Minibinder edits against a glucose PTS EIIB domain

The surface the binder covers is a stretch of strands bearing leucine and valine side chains, bordered by a glycine-containing loop, an arginine and a helical aspartate. It belongs to the EIIB type-1 domain of the glucose-specific PTS system EIIBCA component from Corynebacterium glutamicum. All structures and binding outcomes here are computed, and none is measured.

Target sequence: MASKLTTTSQHILENLGGPDNITSMTHCATRLRFQVKDQSIVDQQEIDSDPSVLGVVPQGSTGMQVVMGGSVANYYQEILKLDGMKHFA

Starting binder, 68 residues: MSPGEEAAIVREVRATIRAFIELLEARPYSDGEIRRKLARFYRKLRAKYGPEVPRVFREEMAKLWGRR

This is the structural model for those sequences.
Amino acid sequence: MASKLTTTSQHILENLGGPDNITSMTHCATRLRFQVKDQSIVDQQEIDSDPSVLGVVPQGSTGMQVVMGGSVANYYQEILKLDGMKHFA
Amino acid sequence: MSPGEEAAIVREVRATIRAFIELLEARPYSDGEIRRKLARFYRKLRAKYGPEVPRVFREEMAKLWGRR
Repeated sequence: MASKLTTTSQHILENLGGPDNITSMTHCATRLRFQVKDQSIVDQQEIDSDPSVLGVVPQGSTGMQVVMGGSVANYYQEILKLDGMKHFA
Repeated sequence: MSPGEEAAIVREVRATIRAFIELLEARPYSDGEIRRKLARFYRKLRAKYGPEVPRVFREEMAKLWGRR
């Protein structure tokens, strides 16, 4: 069975529209910070449905902030390992 | 749980609450939308961090309301 870290990371990426929709990814102390090509294909409700995701809030026309609380760096590193995401390292 | 661990949890909870509120305030959400988003956030925050959450959340809300 895949770890919760891996499962949540995959779920976030899939519902952001996949790696092709991501133009940048950083993090702060408690949030993953994405820029996306097309904000309208992001399924915010589906991302927010994950118990590990505390909130999802768009920012401007291309930003998407995903609040994880502590452990955010672990999710960031796990997402970097996913197919199509390694170039953001 | 040690006192150092409790303090770290409280700091993390407070930082998470402040971050979420700042994000919501930057959006043109109605008061009703903000209340619904905070309620959902609170339930997950409490599930993640446990019994310190109600107190810390009240403290942060009181700071916001004290400024209004």

On the binder's first helix, F20 lies against target G55 and V57, L23 meets target R31, V57 and Q65, and E12 hydrogen-bonds to the backbone of target G70. On its second helix, R40 and K44 form salt bridges with target D48, while F41, K44 and K48 gather around target L54.

The first mutant carries E52P, and following this edit the binder is predicted to bind more tightly than the starting design. Neither glutamate nor proline at this position in helix 3 keeps a contact with the target, so the interface does not explain the gain. Proline restricts the backbone and may steady the start of the helix. E52P is carried forward.

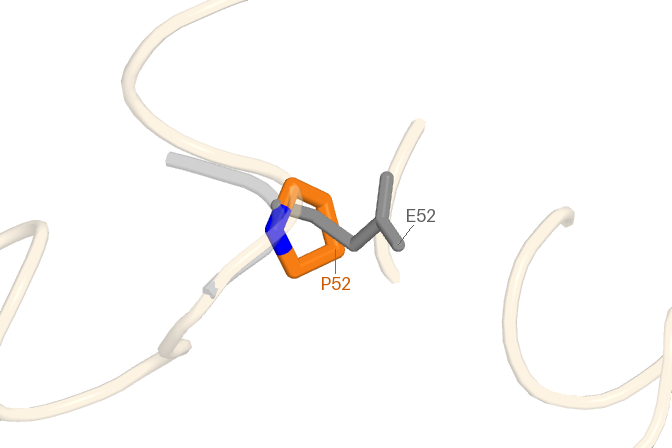
Binder edit E52P, with the old side chain gray and the new one orange; target residues, blue in close-ups, are too distant to appear here. The close-ups each come from a single predicted structure, whose polar contacts are dashed; the text counts only contacts that most of the models share.

The L24I mutant gives predicted affinity about level with the best design so far. Leucine and isoleucine both just graze target V57 from helix 1, so rearranging this hydrophobic side chain seems to matter little. The edit is not kept.

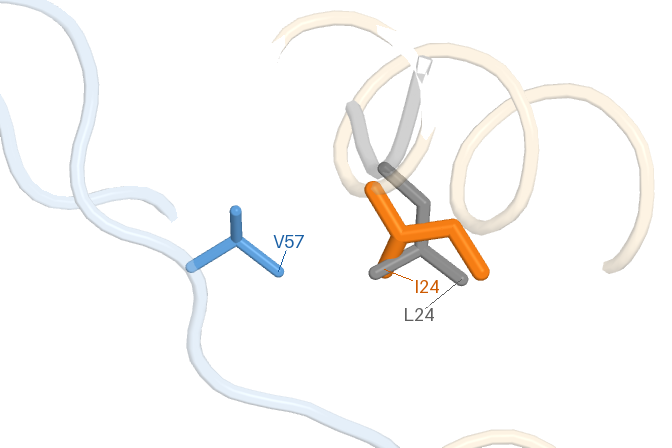
Binder edit L24I beside target V57.

Under the A19W edit, the modelled interaction with the target is essentially unaffected. Alanine on helix 1 lightly brushes target T30 and R31, whereas tryptophan rests against that arginine, and binder K48 picks up target G69. There is apparently room for a large ring, but the added contact brings no clear benefit. A19 stays.

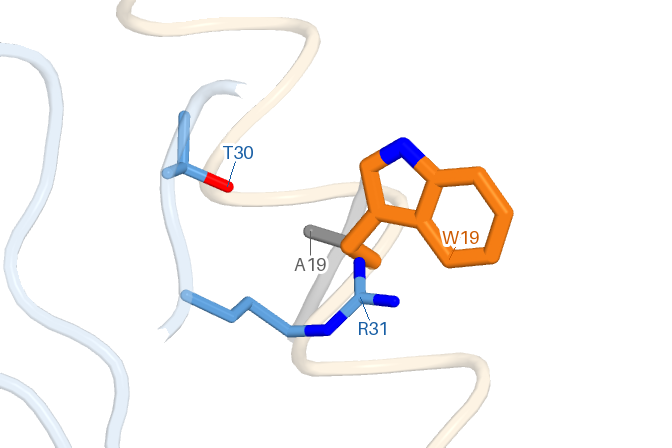
Binder edit A19W with target T30 and R31.

The binder is next modified through K44Y, and its predicted affinity falls. From helix 2, lysine forms a salt bridge with target D48, hydrogen-bonds to the backbone of target D48 and V53, and leans on target L54. Tyrosine replaces all this with packing against target P51 and S52. The binder shifts, gaining contacts around target T30, G70 and S71 while its L23 and R27 lose some of theirs. The charged amine probably anchors the original pose, and K44 is retained.

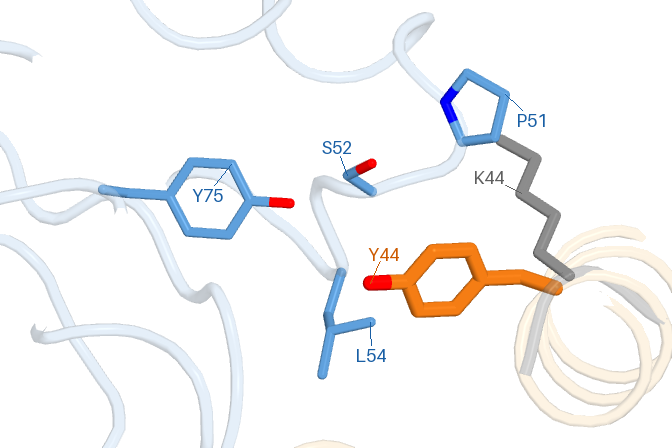
Binder edit K44Y, with the old binder laid onto the new pose, near target P51, S52, L54 and Y75.

Following M1P, F20Y and L24I together, the binder is expected to bind far less tightly than the best design so far. Beforehand, M1 in the terminal loop has no lasting target contact, while on helix 1 F20 presses against target V57 and L24 skims it. The mutant cannot be placed reliably on the target, so its contacts are unknown. L24I is neutral alone, and a new hydroxyl on a hydrophobic patch makes F20Y a plausible cause, but this mutant does not isolate it. None of the edits is kept.

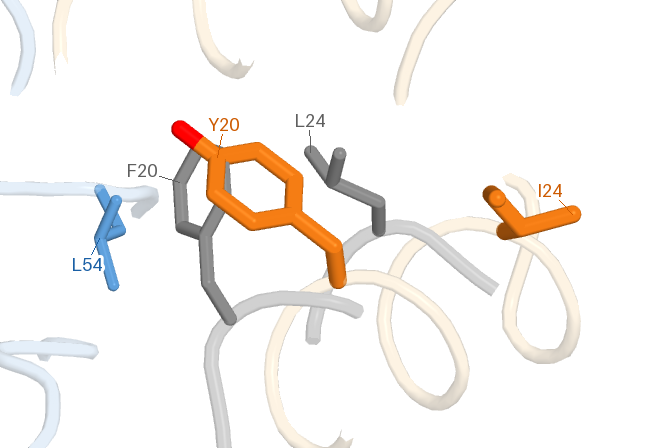
Binder edits F20Y and L24I, with the old binder laid onto the new pose, near target L54.

The T16Y mutant gives a large loss in predicted affinity. Threonine on helix 1 sits lightly among target T30, L54, V67 and G69. Tyrosine makes fuller contact with target T30 and G69 and hydrogen-bonds to the backbone of target G70. Binder F20 gains target V67, but binder Y49 loses its own bond to target G70, and binder L23 loses target Q65. The ring may be too bulky to fit without disturbing its neighbours. T16 stays.

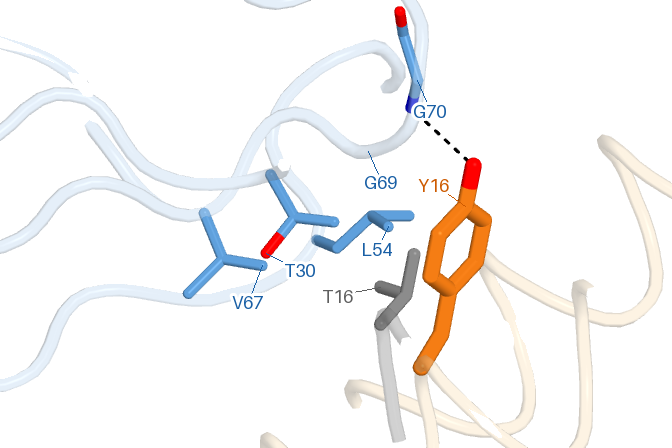
Binder edit T16Y among target T30, L54, V67, G69 and G70.

Under the F20L edit, the computed interaction is strongly disfavoured. Phenylalanine on helix 1 covers target V57, and with leucine no dependable bound arrangement emerges. Leucine is also hydrophobic, which suggests that the size and flat shape of the ring matter against these strands. F20 is retained.

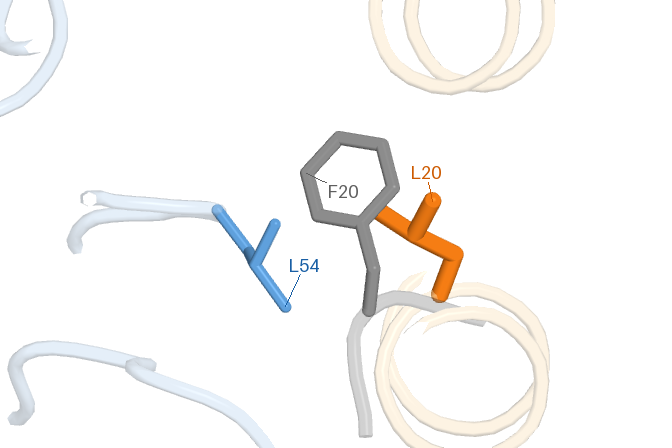
Binder edit F20L, with the old binder laid onto the new pose, near target L54.

With F57Y as the edit, the binder's predicted affinity rises. This helix 3 position makes no persistent target contact with either ring, so the contacts offer no explanation. The hydroxyl might help the binder's own fold. F57Y joins E52P in the best design so far.

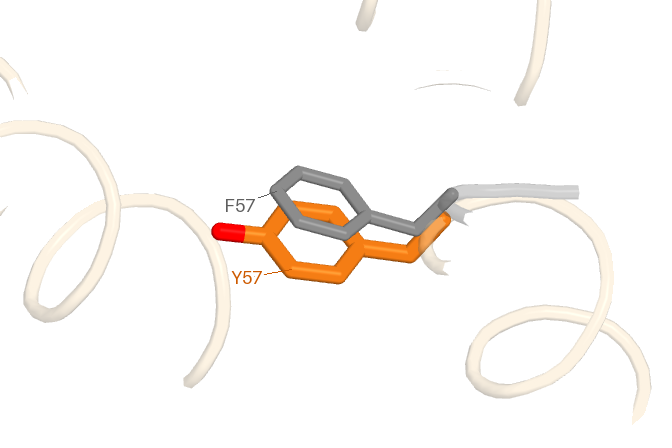
Binder edit F57Y, with no target residue near enough to be drawn.

Following L23A, the binder is predicted to bind about as tightly as the best design so far. Leucine on helix 1 reaches target R31, V57 and Q65, and alanine keeps only the valine. Meanwhile binder T16 settles against target T30 and G69, which may offset the loss. The edit is not taken up.

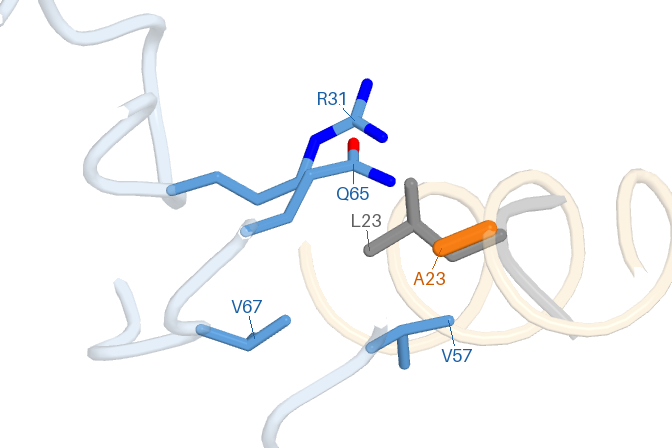
Binder edit L23A with target R31, V57, Q65 and V67.

The Y29F mutant shows a steep loss in predicted affinity. Tyrosine, in the loop after helix 1, only brushes target V57 and P58. Phenylalanine sits more firmly on target V57, while binder R27 loses that contact and binder R40 gains a hydrogen bond to the backbone of target D48. These small exchanges do not account for so large a drop; perhaps the hydroxyl helps shape the loop. Y29 stays.

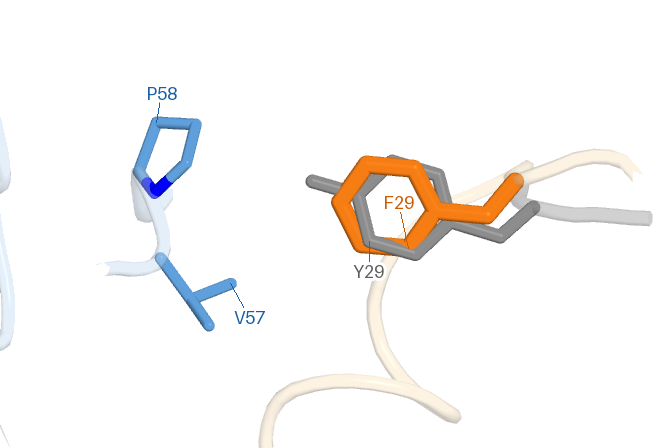
Binder edit Y29F beside target V57 and P58.

Under the combined edits V13I, L23A and K48M, the modelled interaction is about unchanged. Position 13 on helix 1 has no steady contact before or after, and A23 again keeps only target V57. On helix 2, methionine gives up the lysine's hydrogen bond to target S71, keeps target L54 and adds target S52. Binder T16 and R40 gain contacts, but binder K44 no longer packs against target P51 and V53. Gains and losses may cancel, and the set is not kept.

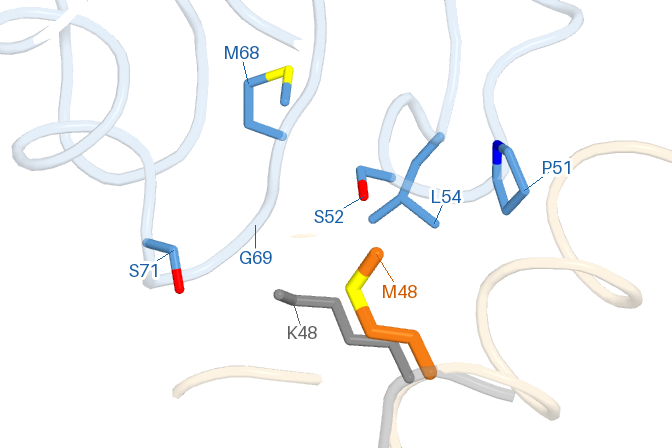
Binder edit K48M with target P51, S52, L54, M68, G69 and S71.

The binder is modified through L23H, and its predicted affinity falls sharply. Leucine spans target R31, V57 and Q65, whereas the histidine mutant has no trustworthy placement. Since alanine is tolerated here, the likelier problem is a rigid, polar ring against the valine and arginine, rather than the loss of leucine. The edit is dropped.

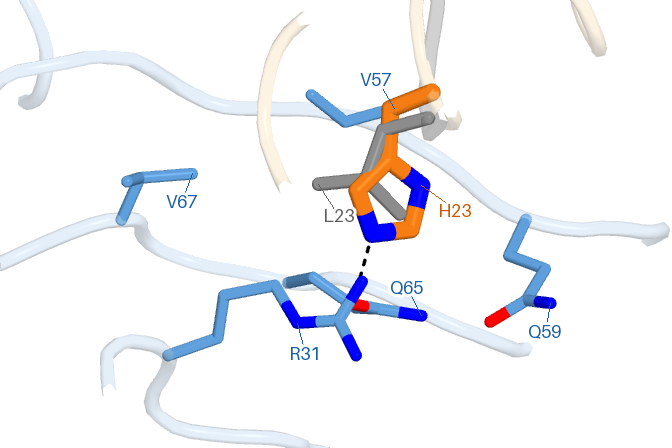
Binder edit L23H with target R31, V57, Q59, Q65 and V67.

Following R27V, the binder is expected to bind less tightly. Arginine stretches from the loop across target V57 and P58, and the shorter valine reaches only the proline. Binder Y29 gains target V57 and binder R40 bonds to the backbone of target D48, but binder L23 loses target R31. A long side chain seems to cover this edge better, and R27 stays.

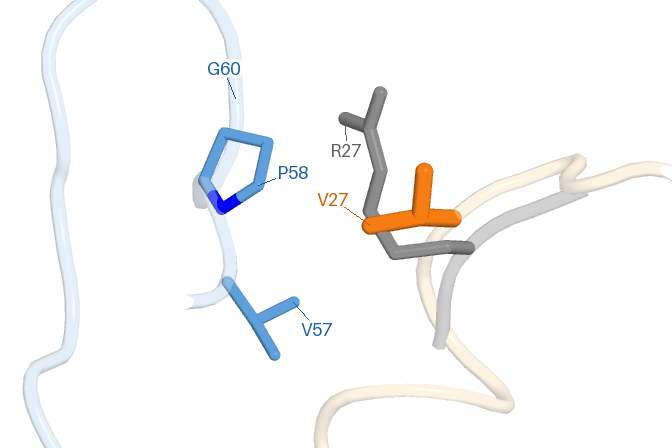
Binder edit R27V near target V57, P58 and G60.

The mutant with I9L, L23A and K48M gives a slight gain in predicted affinity. Position 9 on helix 1 holds no steady target contact in either form. A23 keeps only target V57, and M48 again trades the bond to target S71 for packing against target S52 alongside L54. Binder T16 gains target G69, binder L45 gains target L54, and this time binder K44 keeps its packing. The set differs from the earlier neutral one only in having I9L instead of V13I, hinting at an indirect effect on how the helices sit, though no single edit can take the credit. All three are carried forward.

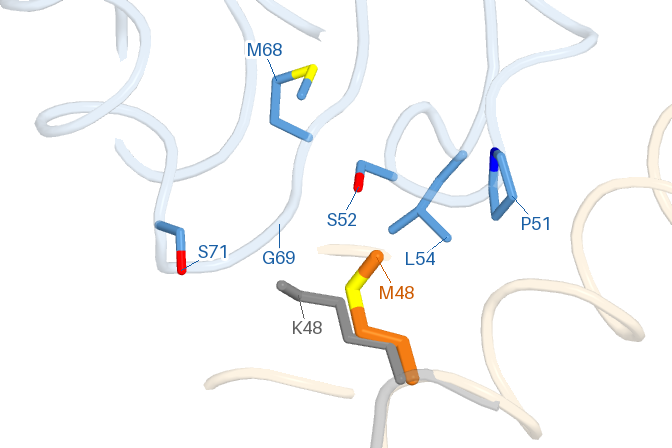
Binder edit K48M among target P51, S52, L54, M68, G69 and S71.

Under the K44F edit, the predicted interaction is heavily disfavoured. Phenylalanine on helix 2 retains only target L54, losing the lysine's salt bridge, its backbone hydrogen bonds and its packing against target P51 and V53. The pose shifts, and although binder A19, F20 and A23 find new contacts, binder E12 and T16 come away from target G70 and G69. As with tyrosine, an aromatic ring seems unable to stand in for the charged amine. K44 stays.

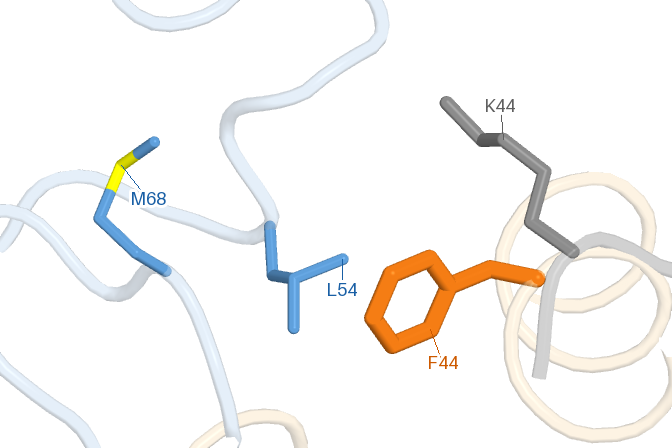
Binder edit K44F, with the old binder laid onto the new pose, near target L54 and M68.

The best design overall carries I9L, L23A, K48M, E52P and F57Y. It is predicted to bind far better than the start, with a confidently modelled interface that now includes a salt bridge from binder E22 to target R31.

Final binder: MSPGEEAALVREVRATIRAFIEALEARPYSDGEIRRKLARFYRKLRAMYGPPVPRVYREEMAKLWGRR

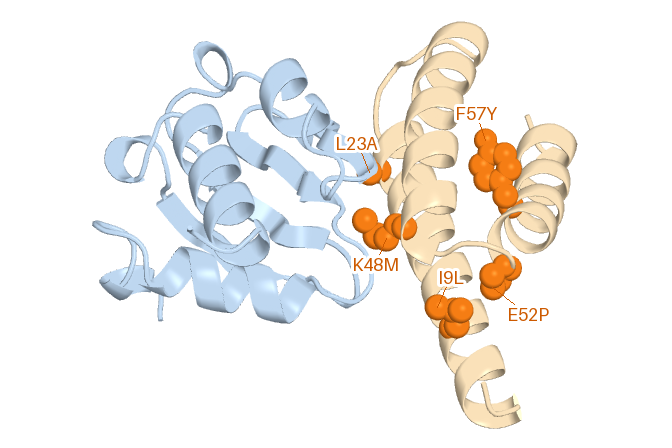
The final complex, with the target pale blue, the binder pale orange and the side chains that differ from the start as orange spheres.

Against this target, the predictions favour a hydrophobic centre held by polar anchors. In the centre, binder F20 covers target G55 and V57, and binder F41, L45 and M48 surround target L54. On one side, binder K44 and R40 pair with target D48; on the other, binder E12 and Y49 bond to the backbone of target G70.

Along the binder, they favour a compact residue at 16, phenylalanine at 20, alanine or leucine at 23, a long arginine at 27, tyrosine with its hydroxyl at 29 and lysine at 44. They disfavour aromatic rings at 44, tyrosine at 16, leucine at 20, histidine at 23, valine at 27 and phenylalanine at 29. Extra contact alone, as with tryptophan at 19, earns little, while proline at 52 and tyrosine at 57 improve predicted binding without any steady contact with the target.